# Side-chain swaps in a nanobody designed against ribosomal protein bL25

The target was the large ribosomal subunit protein bL25 (an L25 domain-containing protein) from Actinomycetota.

Target sequence: MALFKLVAQERSEFGKGAARRARREGLVPAVVYGQGGVASHVAVDAHELQLALRDAKGIIEISVAGKTLSCAAKDVQRDYIRNSVKHVDLVVLTPAEVSARSAS

Starting nanobody, numbered sequentially rather than by an antibody scheme: QVQLQESGGGLVQAGGSLRLSCAASGSIDDIILGTWYRQAPGKQREWVATMFRDGDLRYASSVEGRFTLSRDNAKNTVYLQMNSLKPEDTAVYYCNLFDVDDMYWGQGTQVTVSS

Modelled complex:
């Protein structure tokens, strides 16, 4: 079981222009969906994300605004023309889910 | 520009049912996250339910078993079926839809459950 540490930036701007600008800067827009239904909209490094996505069962540790969240990739939107990740859904794991993935 | 319109709210007796609709006024290519929130007077906004693009559905514990999400992609509409309503469900219900680039909010629809 691999652990991938990613630093994320909170997104304050939305829309096609803002998203395209983030991708040009080497970032991928992402949503981090918490256990209480709280969605956080962030951007993560495209290269680090690609490495993390190689392991379907890996834990992705997101650091944003001084918080650390253990996540798994739920769904990946890809741009097949650019051969890149366009967006990713990340789901915060419960402690039980983290333990289960670590024990594998 | 996409605008969301919630509808289907109203007054209902406890134990009754309502179906809320959240319809986009423009084209949304892919909805990746559809969420309902509610806010009762004097309380903080509370998460109700979330629909993911892959079909996964999640519900707050207070509504699980009573509320059901669904969607009609042809109509760009997300539905919240609310059964076995309780007075505690009284709130303004807000729809939030997110595609890969944009986030959209509705204006809210009032649900009032009388005892």
């Amino acid at each position: 079981m691999a652990l991938f540490k990613l630093v994320a930036q909170e997104r304050s701007e939305f829309g096609k222009g803002a998203a395209r600008r983030a991708r040009r800067e080497g970032l991928v827009p992402a949503v981090v969906y918490g256990q209480g239904g709280v969605a956080s909209h962030v951007a993560v490094d495209a290269h680090e994300l690609q490495l993390a996505l190689r392991d379907a069962k890996g834990i992705i540790e997101i650091s944003v605004a001084g918080k650390t969240l253990s996540c798994a990739a739920k769904d990946v939107q890809r741009d097949y023309i650019r051969n890149s990740v366009k967006h990713v859904d990340l789901v915060v794991l419960t402690p039980a889910e983290v333990s289960a993935r670590s024990a594998s | 520009q996409v605008q969301l319109q919630e509808s289907g709210g109203g007054l209902v007796q406890a134990g009754g049912s309502l179906r809320l609709s959240c319809a986009a006024s423009g084209s949304i290519d892919d909805i990746i996250l559809g969420t309902w929130y509610r806010q009762a007077p004097g309380k903080q906004r509370e998460w109700v339910a979330t629909m993911f693009r892959d079909g996964d559905l999640r519900y707050a514990s207070s509504v699980e078993g009573r509320f059901t999400l669904s969607r009609d992609n042809a109509k760009n509409t997300v539905y919240l079926q609310m059964n076995s309503l309780k007075p505690e469900d009284t709130a303004v219900y807000y729809c939030n839809l997110f595609d890969v680039d944009d986030m959209y909010w509705g204006q809210g629809t009032q649900v009032t459950v009388s005892s």

Binding was never measured, and every structure and outcome described here is a computational prediction.

## 1. V100W

V100W, in the nanobody's CDR3, was predicted to weaken binding relative to the starting design. The swap replaced a compact branched side chain with a bulky indole. Neither sequence could be placed reliably on the target, so no contacts explained the difference.

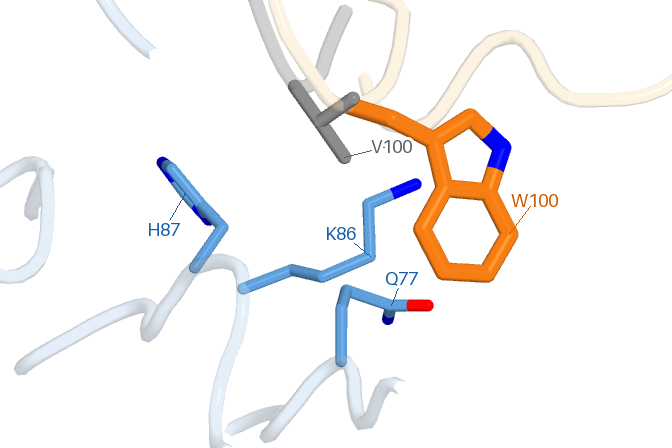
V100W near target Q77, K86 and H87, with the old side chain in gray, the new one in orange and target residues in blue. Only one of the repeated predictions is pictured each time, with dashes for its possible hydrogen bonds; a bond that most other predictions lack is treated as absent in the text.

## 2. R53I/D101Q

The R53I/D101Q variant ranked worse than the starting design. It removed a positive charge from CDR2 and a negative charge from CDR3. The binding geometry remained uncertain, and the effects of the two swaps could not be separated.

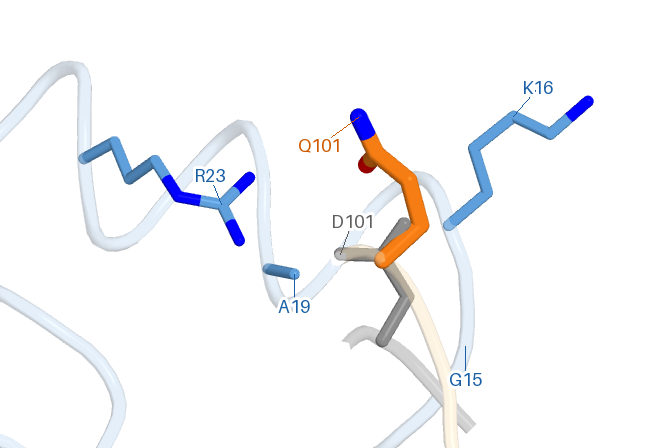
D101Q with target G15, K16, A19 and R23.

## 3. G34A/F98A

G34A/F98A was predicted to be harmful. It added a methyl group in CDR1 and removed an aromatic ring from CDR3. With no dependable model of the complex, neither change could be tied to a contact.

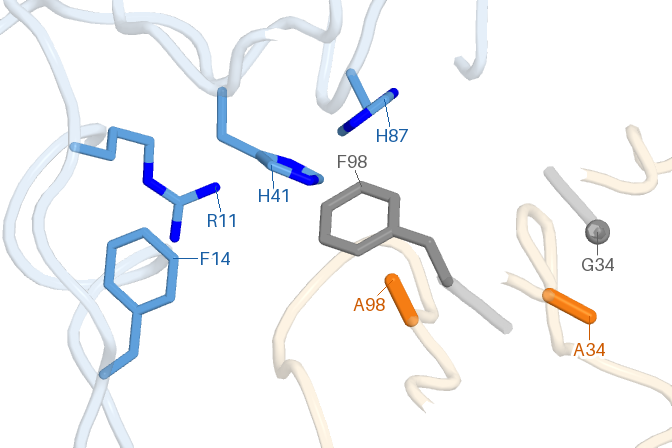
G34A/F98A with target R11, F14, H41 and H87.

## 4. R58I/M103N

With R58I/M103N, the nanobody was predicted to bind worse. A CDR2 arginine became hydrophobic, while a CDR3 methionine became shorter and polar. The orientation on the target was still unresolved, leaving the cause unknown.

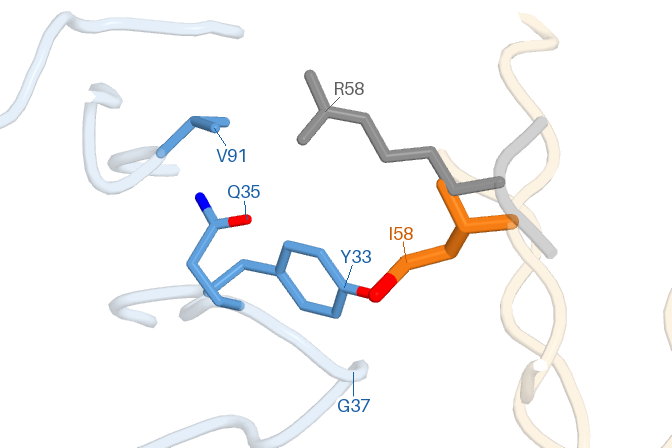
R58I with target Y33, Q35, G37 and V91.

## 5. R53K/R58Q

R53K/R58Q ranked worse than the starting design. Both swaps removed guanidinium groups from CDR2, although lysine preserved the charge at position 53. No trustworthy interface emerged to show which mattered.

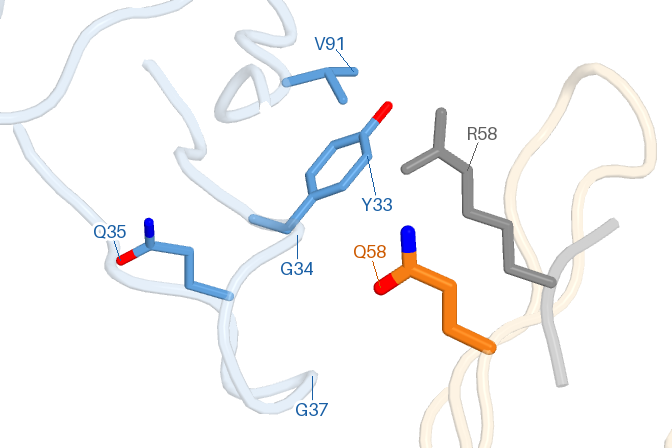
R58Q with target Y33, G34, Q35, G37 and V91.

## 6. D101L

The single CDR3 swap D101L was predicted to be damaging. Leucine branches at the same carbon as aspartate but has no charge or side-chain hydrogen bonding. The loss suggested that this polar chemistry mattered, though the placement was too uncertain to identify a partner.

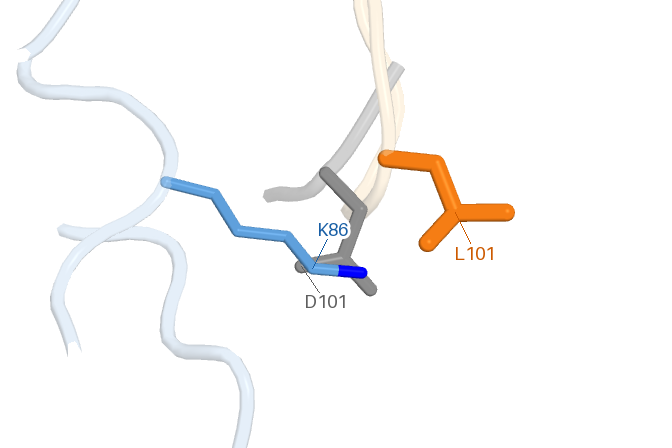
D101L near target K86, with the old binder laid onto the new pose.

## 7. D101V

D101V was predicted to weaken binding as well. Valine is smaller than leucine, so excess bulk seemed an unlikely common cause. There were again no reliable contacts to examine, and the starting sequence remained the best design so far.

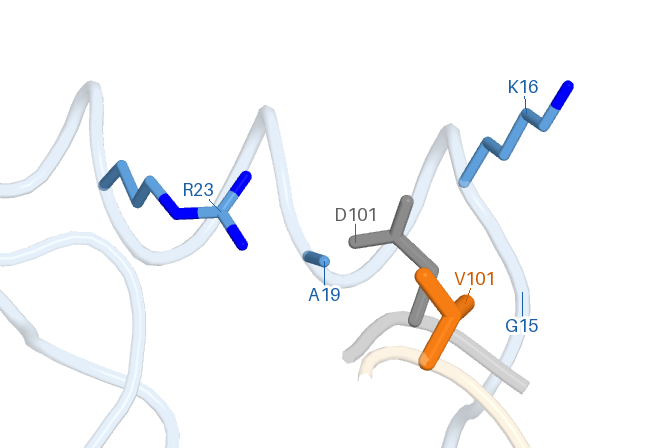
D101V with target G15, K16, A19 and R23.

## 8. F98H

F98H, in CDR3, was predicted to strengthen binding and was carried forward. The nanobody now adopted a credible orientation, with its H98 lightly touching H41 and H87 on the target's strands. Histidine retains a flat ring but is smaller than phenylalanine and can form hydrogen bonds, which may have suited this partly polar surface. Such faint contacts did not fully explain the gain.

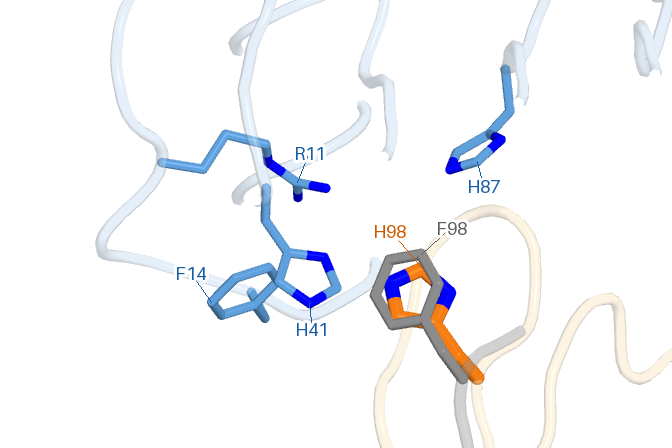
F98H with target R11, F14, H41 and H87.

## 9. D101E

D101E ranked worse than the F98H design. The nanobody's D101 had formed a salt bridge with target R23, rested against helical K16 and A19, and shared a main-chain hydrogen bond with target G15. With glutamate, the complex was no longer well defined. Because the charge was unchanged, the extra methylene presumably made the salt bridge and backbone pairing harder to satisfy together.

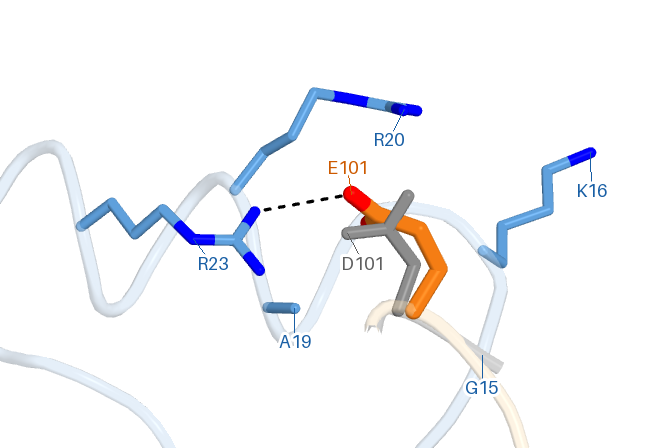
D101E with target G15, K16, A19, R20 and R23.

## 10. D56F

In CDR2, D56F was predicted to bind far worse. The aspartate had lain against target K74 and formed a salt bridge with it, whereas the variant had no reliable placement. A phenyl ring cannot offset a lysine's charge, so loss of the ion pair was a plausible cause, perhaps compounded by the added bulk.

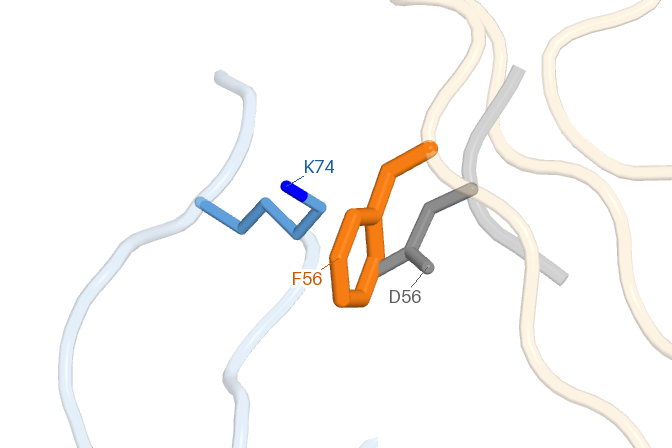
D56F beside target K74.

## 11. D101I

D101I was predicted to be strongly damaging. The interface became uncertain, and isoleucine could not replace the aspartate's salt bridge to target R23. As with leucine and valine, a hydrocarbon side chain appeared poorly matched to the basic helix bearing target K16 and R23.

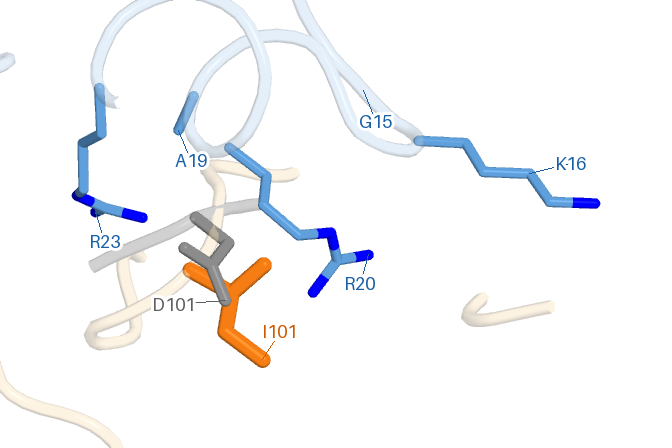
D101I with target G15, K16, A19, R20 and R23.

## 12. L33Q

The CDR1 swap L33Q ranked far worse than the best design so far. The nanobody's leucine had made hydrophobic contact with V31 on a target strand, and the glutamine variant lacked a settled orientation. Placing an amide against valine probably carried a desolvation cost without supplying a hydrogen-bond partner.

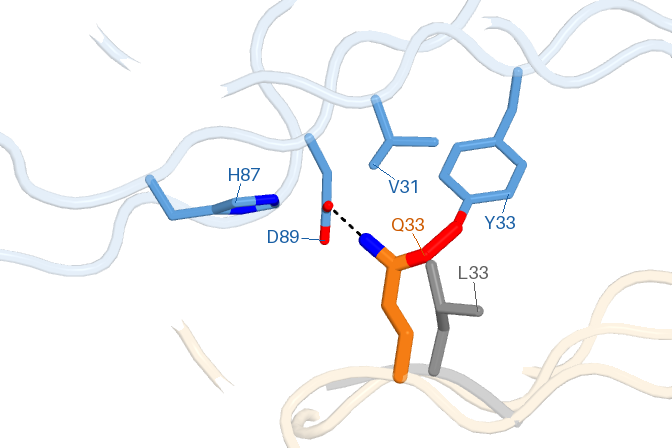
Nanobody swap L33Q with target V31, Y33, H87 and D89.

## 13. F52Y

F52Y, in CDR2, was predicted to weaken binding. The phenylalanine had nestled against target Y33 and K74, but the tyrosine variant could not be positioned with confidence. Since only a hydroxyl was added, the site may have lacked either room or a polar partner at the ring's tip.

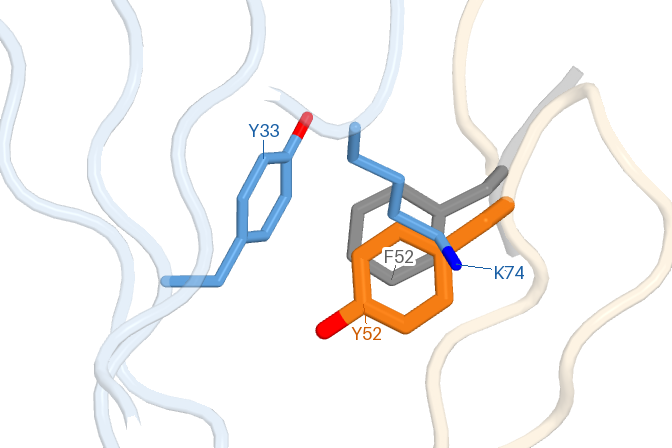
F52Y with target Y33 and K74.

## 14. D101Y

With D101Y, predicted binding was much worse. Tyrosine removed the charge that had paired with target R23 and introduced a large ring where aspartate had fitted beside target G15, K16 and A19. No dependable complex remained, consistent with a site that preferred a short acid.

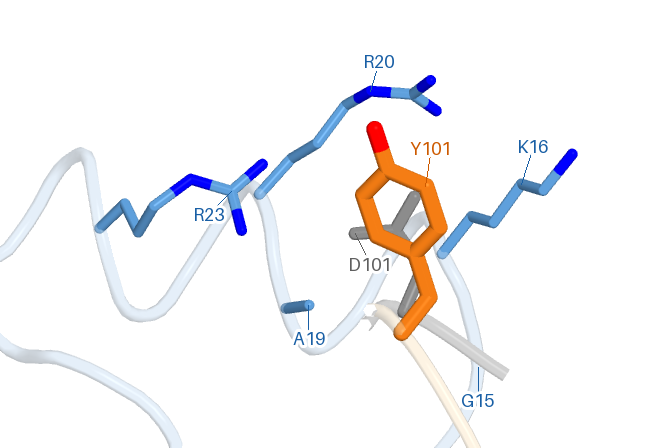
D101Y with target G15, K16, A19, R20 and R23.

## 15. L33M/M103Q

L33M/M103Q was predicted to be advantageous and became the best design so far, retaining F98H. In CDR1, M33 grazed target V31, Y33 and A39, where leucine had pressed on V31 alone. In CDR3, Q103 preserved methionine's contact with target F14. Methionine kept position 33 nonpolar, and glutamine offered similar reach with more polarity at 103. These modest contact changes did not reveal which swap produced the gain.

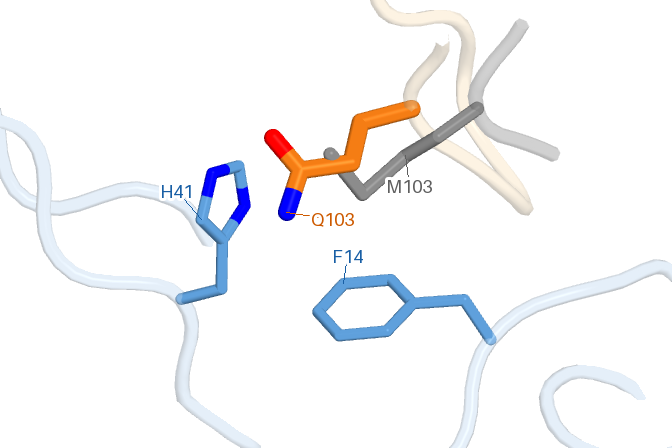
M103Q with target F14 and H41.

## 16. H98K/D101E

H98K/D101E ranked far worse than the best design so far. In that design, nanobody H98 lay against target V31 and H41, while D101 kept its earlier contacts and also hydrogen-bonded to target R11 through its backbone. The variant lost this defined arrangement. D101E had already been unfavorable alone, so the cost of exchanging the histidine ring for a flexible, charged lysine remained unclear.

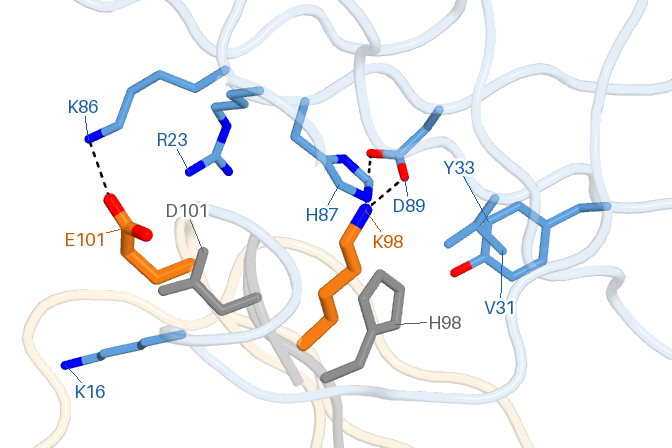
H98K/D101E with target K16, R23, V31, Y33, K86, H87 and D89.

## 17. D102G

D102G, in CDR3, was predicted to strengthen binding greatly and was retained. The aspartate had leaned on target F14 and G15 without forming a salt bridge, whereas glycine only brushed these residues and R11.

New contacts appeared elsewhere: nanobody S27 met target K16, R53 met target Q77, and framework Y37 hydrogen-bonded to the backbone of target G37. Removing an unpaired carboxylate, or freeing the CDR3 backbone, may have let the whole nanobody seat more closely.

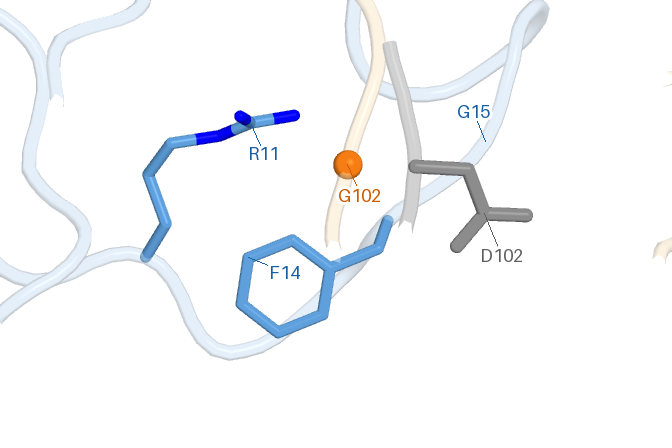
D102G with target R11, F14 and G15.

## 18. R58G

R58G was predicted to be very harmful. This CDR2 arginine had rested on target Y33, despite lying near the like charge of target K74. Glycine made no persistent contact, and the nanobody's S27, R53 and D56 lost their packing against target K16, Q77 and K74, respectively. The arginine may therefore have supported the wider interface enough to outweigh any repulsion, although glycine could also have loosened the local backbone.

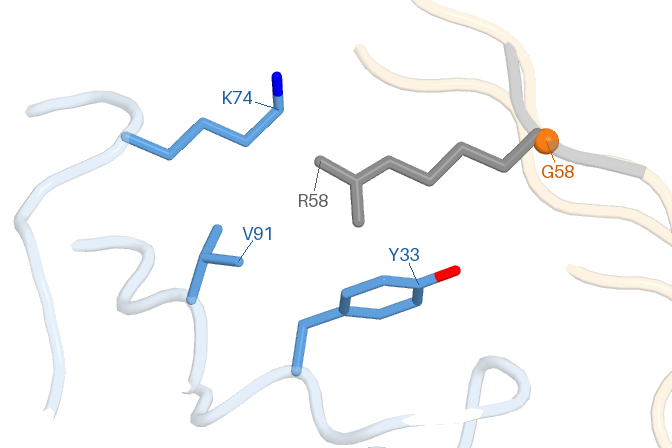
R58G with target Y33, K74 and V91.

## 19. I32L/G34A

The CDR1 pair I32L/G34A ranked better than the best design so far and was kept. Like isoleucine, L32 contacted target Q77 and H87, while neither glycine nor alanine at 34 touched the target consistently.

Elsewhere, nanobody F52 gained contact with target V91, and H98 formed a hydrogen bond to target D89. Nanobody S27, R53 and R58 lost their packing on target K16, Q77 and Y33, respectively. A small change in CDR1 shape may have shifted the interface, but neither swap was tested alone.

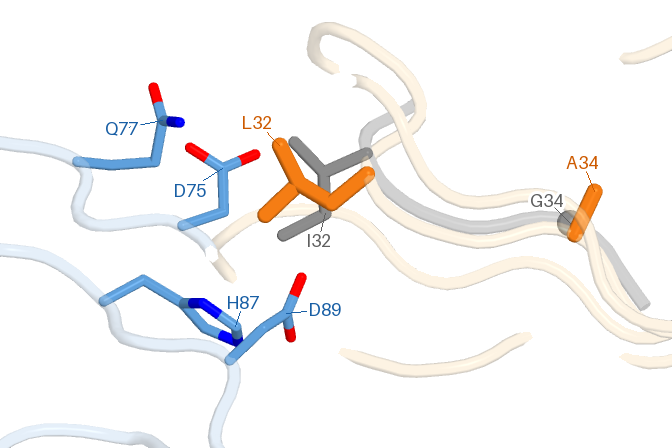
I32L/G34A with target D75, Q77, H87 and D89.

## The resulting design and what the predictions favored

The best design overall carried I32L/L33M/G34A/F98H/D102G/M103Q. It ranked far better than the starting nanobody and had a confidently predicted interface.

Final sequence: QVQLQESGGGLVQAGGSLRLSCAASGSIDDILMATWYRQAPGKQREWVATMFRDGDLRYASSVEGRFTLSRDNAKNTVYLQMNSLKPEDTAVYYCNLHDVDGQYWGQGTQVTVSS

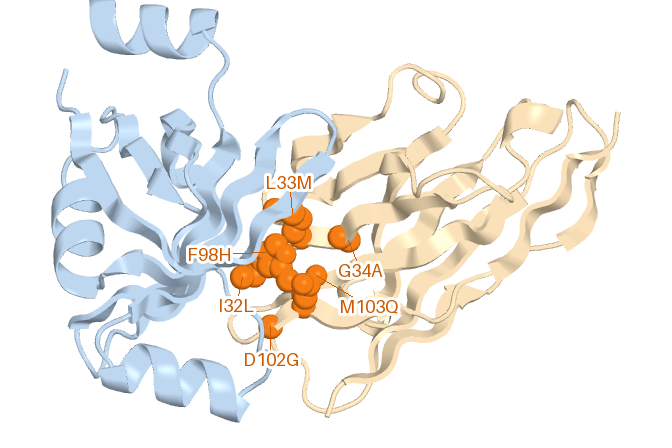
The final complex, with the target in pale blue, the nanobody in pale orange and side chains that differ from the start as orange spheres.

At the target's basic helix and neighboring loop, the predictions favored a short acid followed by glycine. Nanobody D101 formed salt bridges with target K16 and R23, and its backbone bonded to R11 and G15. Every variant replacing it ranked worse, even with glutamate. Nearby, the nanobody's V100 contacted target Q77, K86 and H87 and bonded to R23 through its backbone, while Q103 lay on target F14 and hydrogen-bonded to H41.

Across the target's strands, the predictions favored nonpolar side chains at binder positions 32 and 33, against target Q77/H87 and Y33, respectively. They also favored a small polar ring at 98, where histidine touched target V31 and H41 and bonded to D89. Nanobody F52 covered target Y33, K74 and V91, while D54 and D56 paired with K74. Nanobody T50 hydrogen-bonded to target Y33, and framework Y37 and W47 engaged the target around G36 and G37, although these positions and D54 were never varied.

The predictions argued against removing the acid at 56 or 101, lengthening it at 101, or keeping it at 102. They also disfavored glutamine at 33, tyrosine at 52, tryptophan at 100 (tested only in the starting design) and glycine at 58, where arginine was preferred despite its proximity to target K74.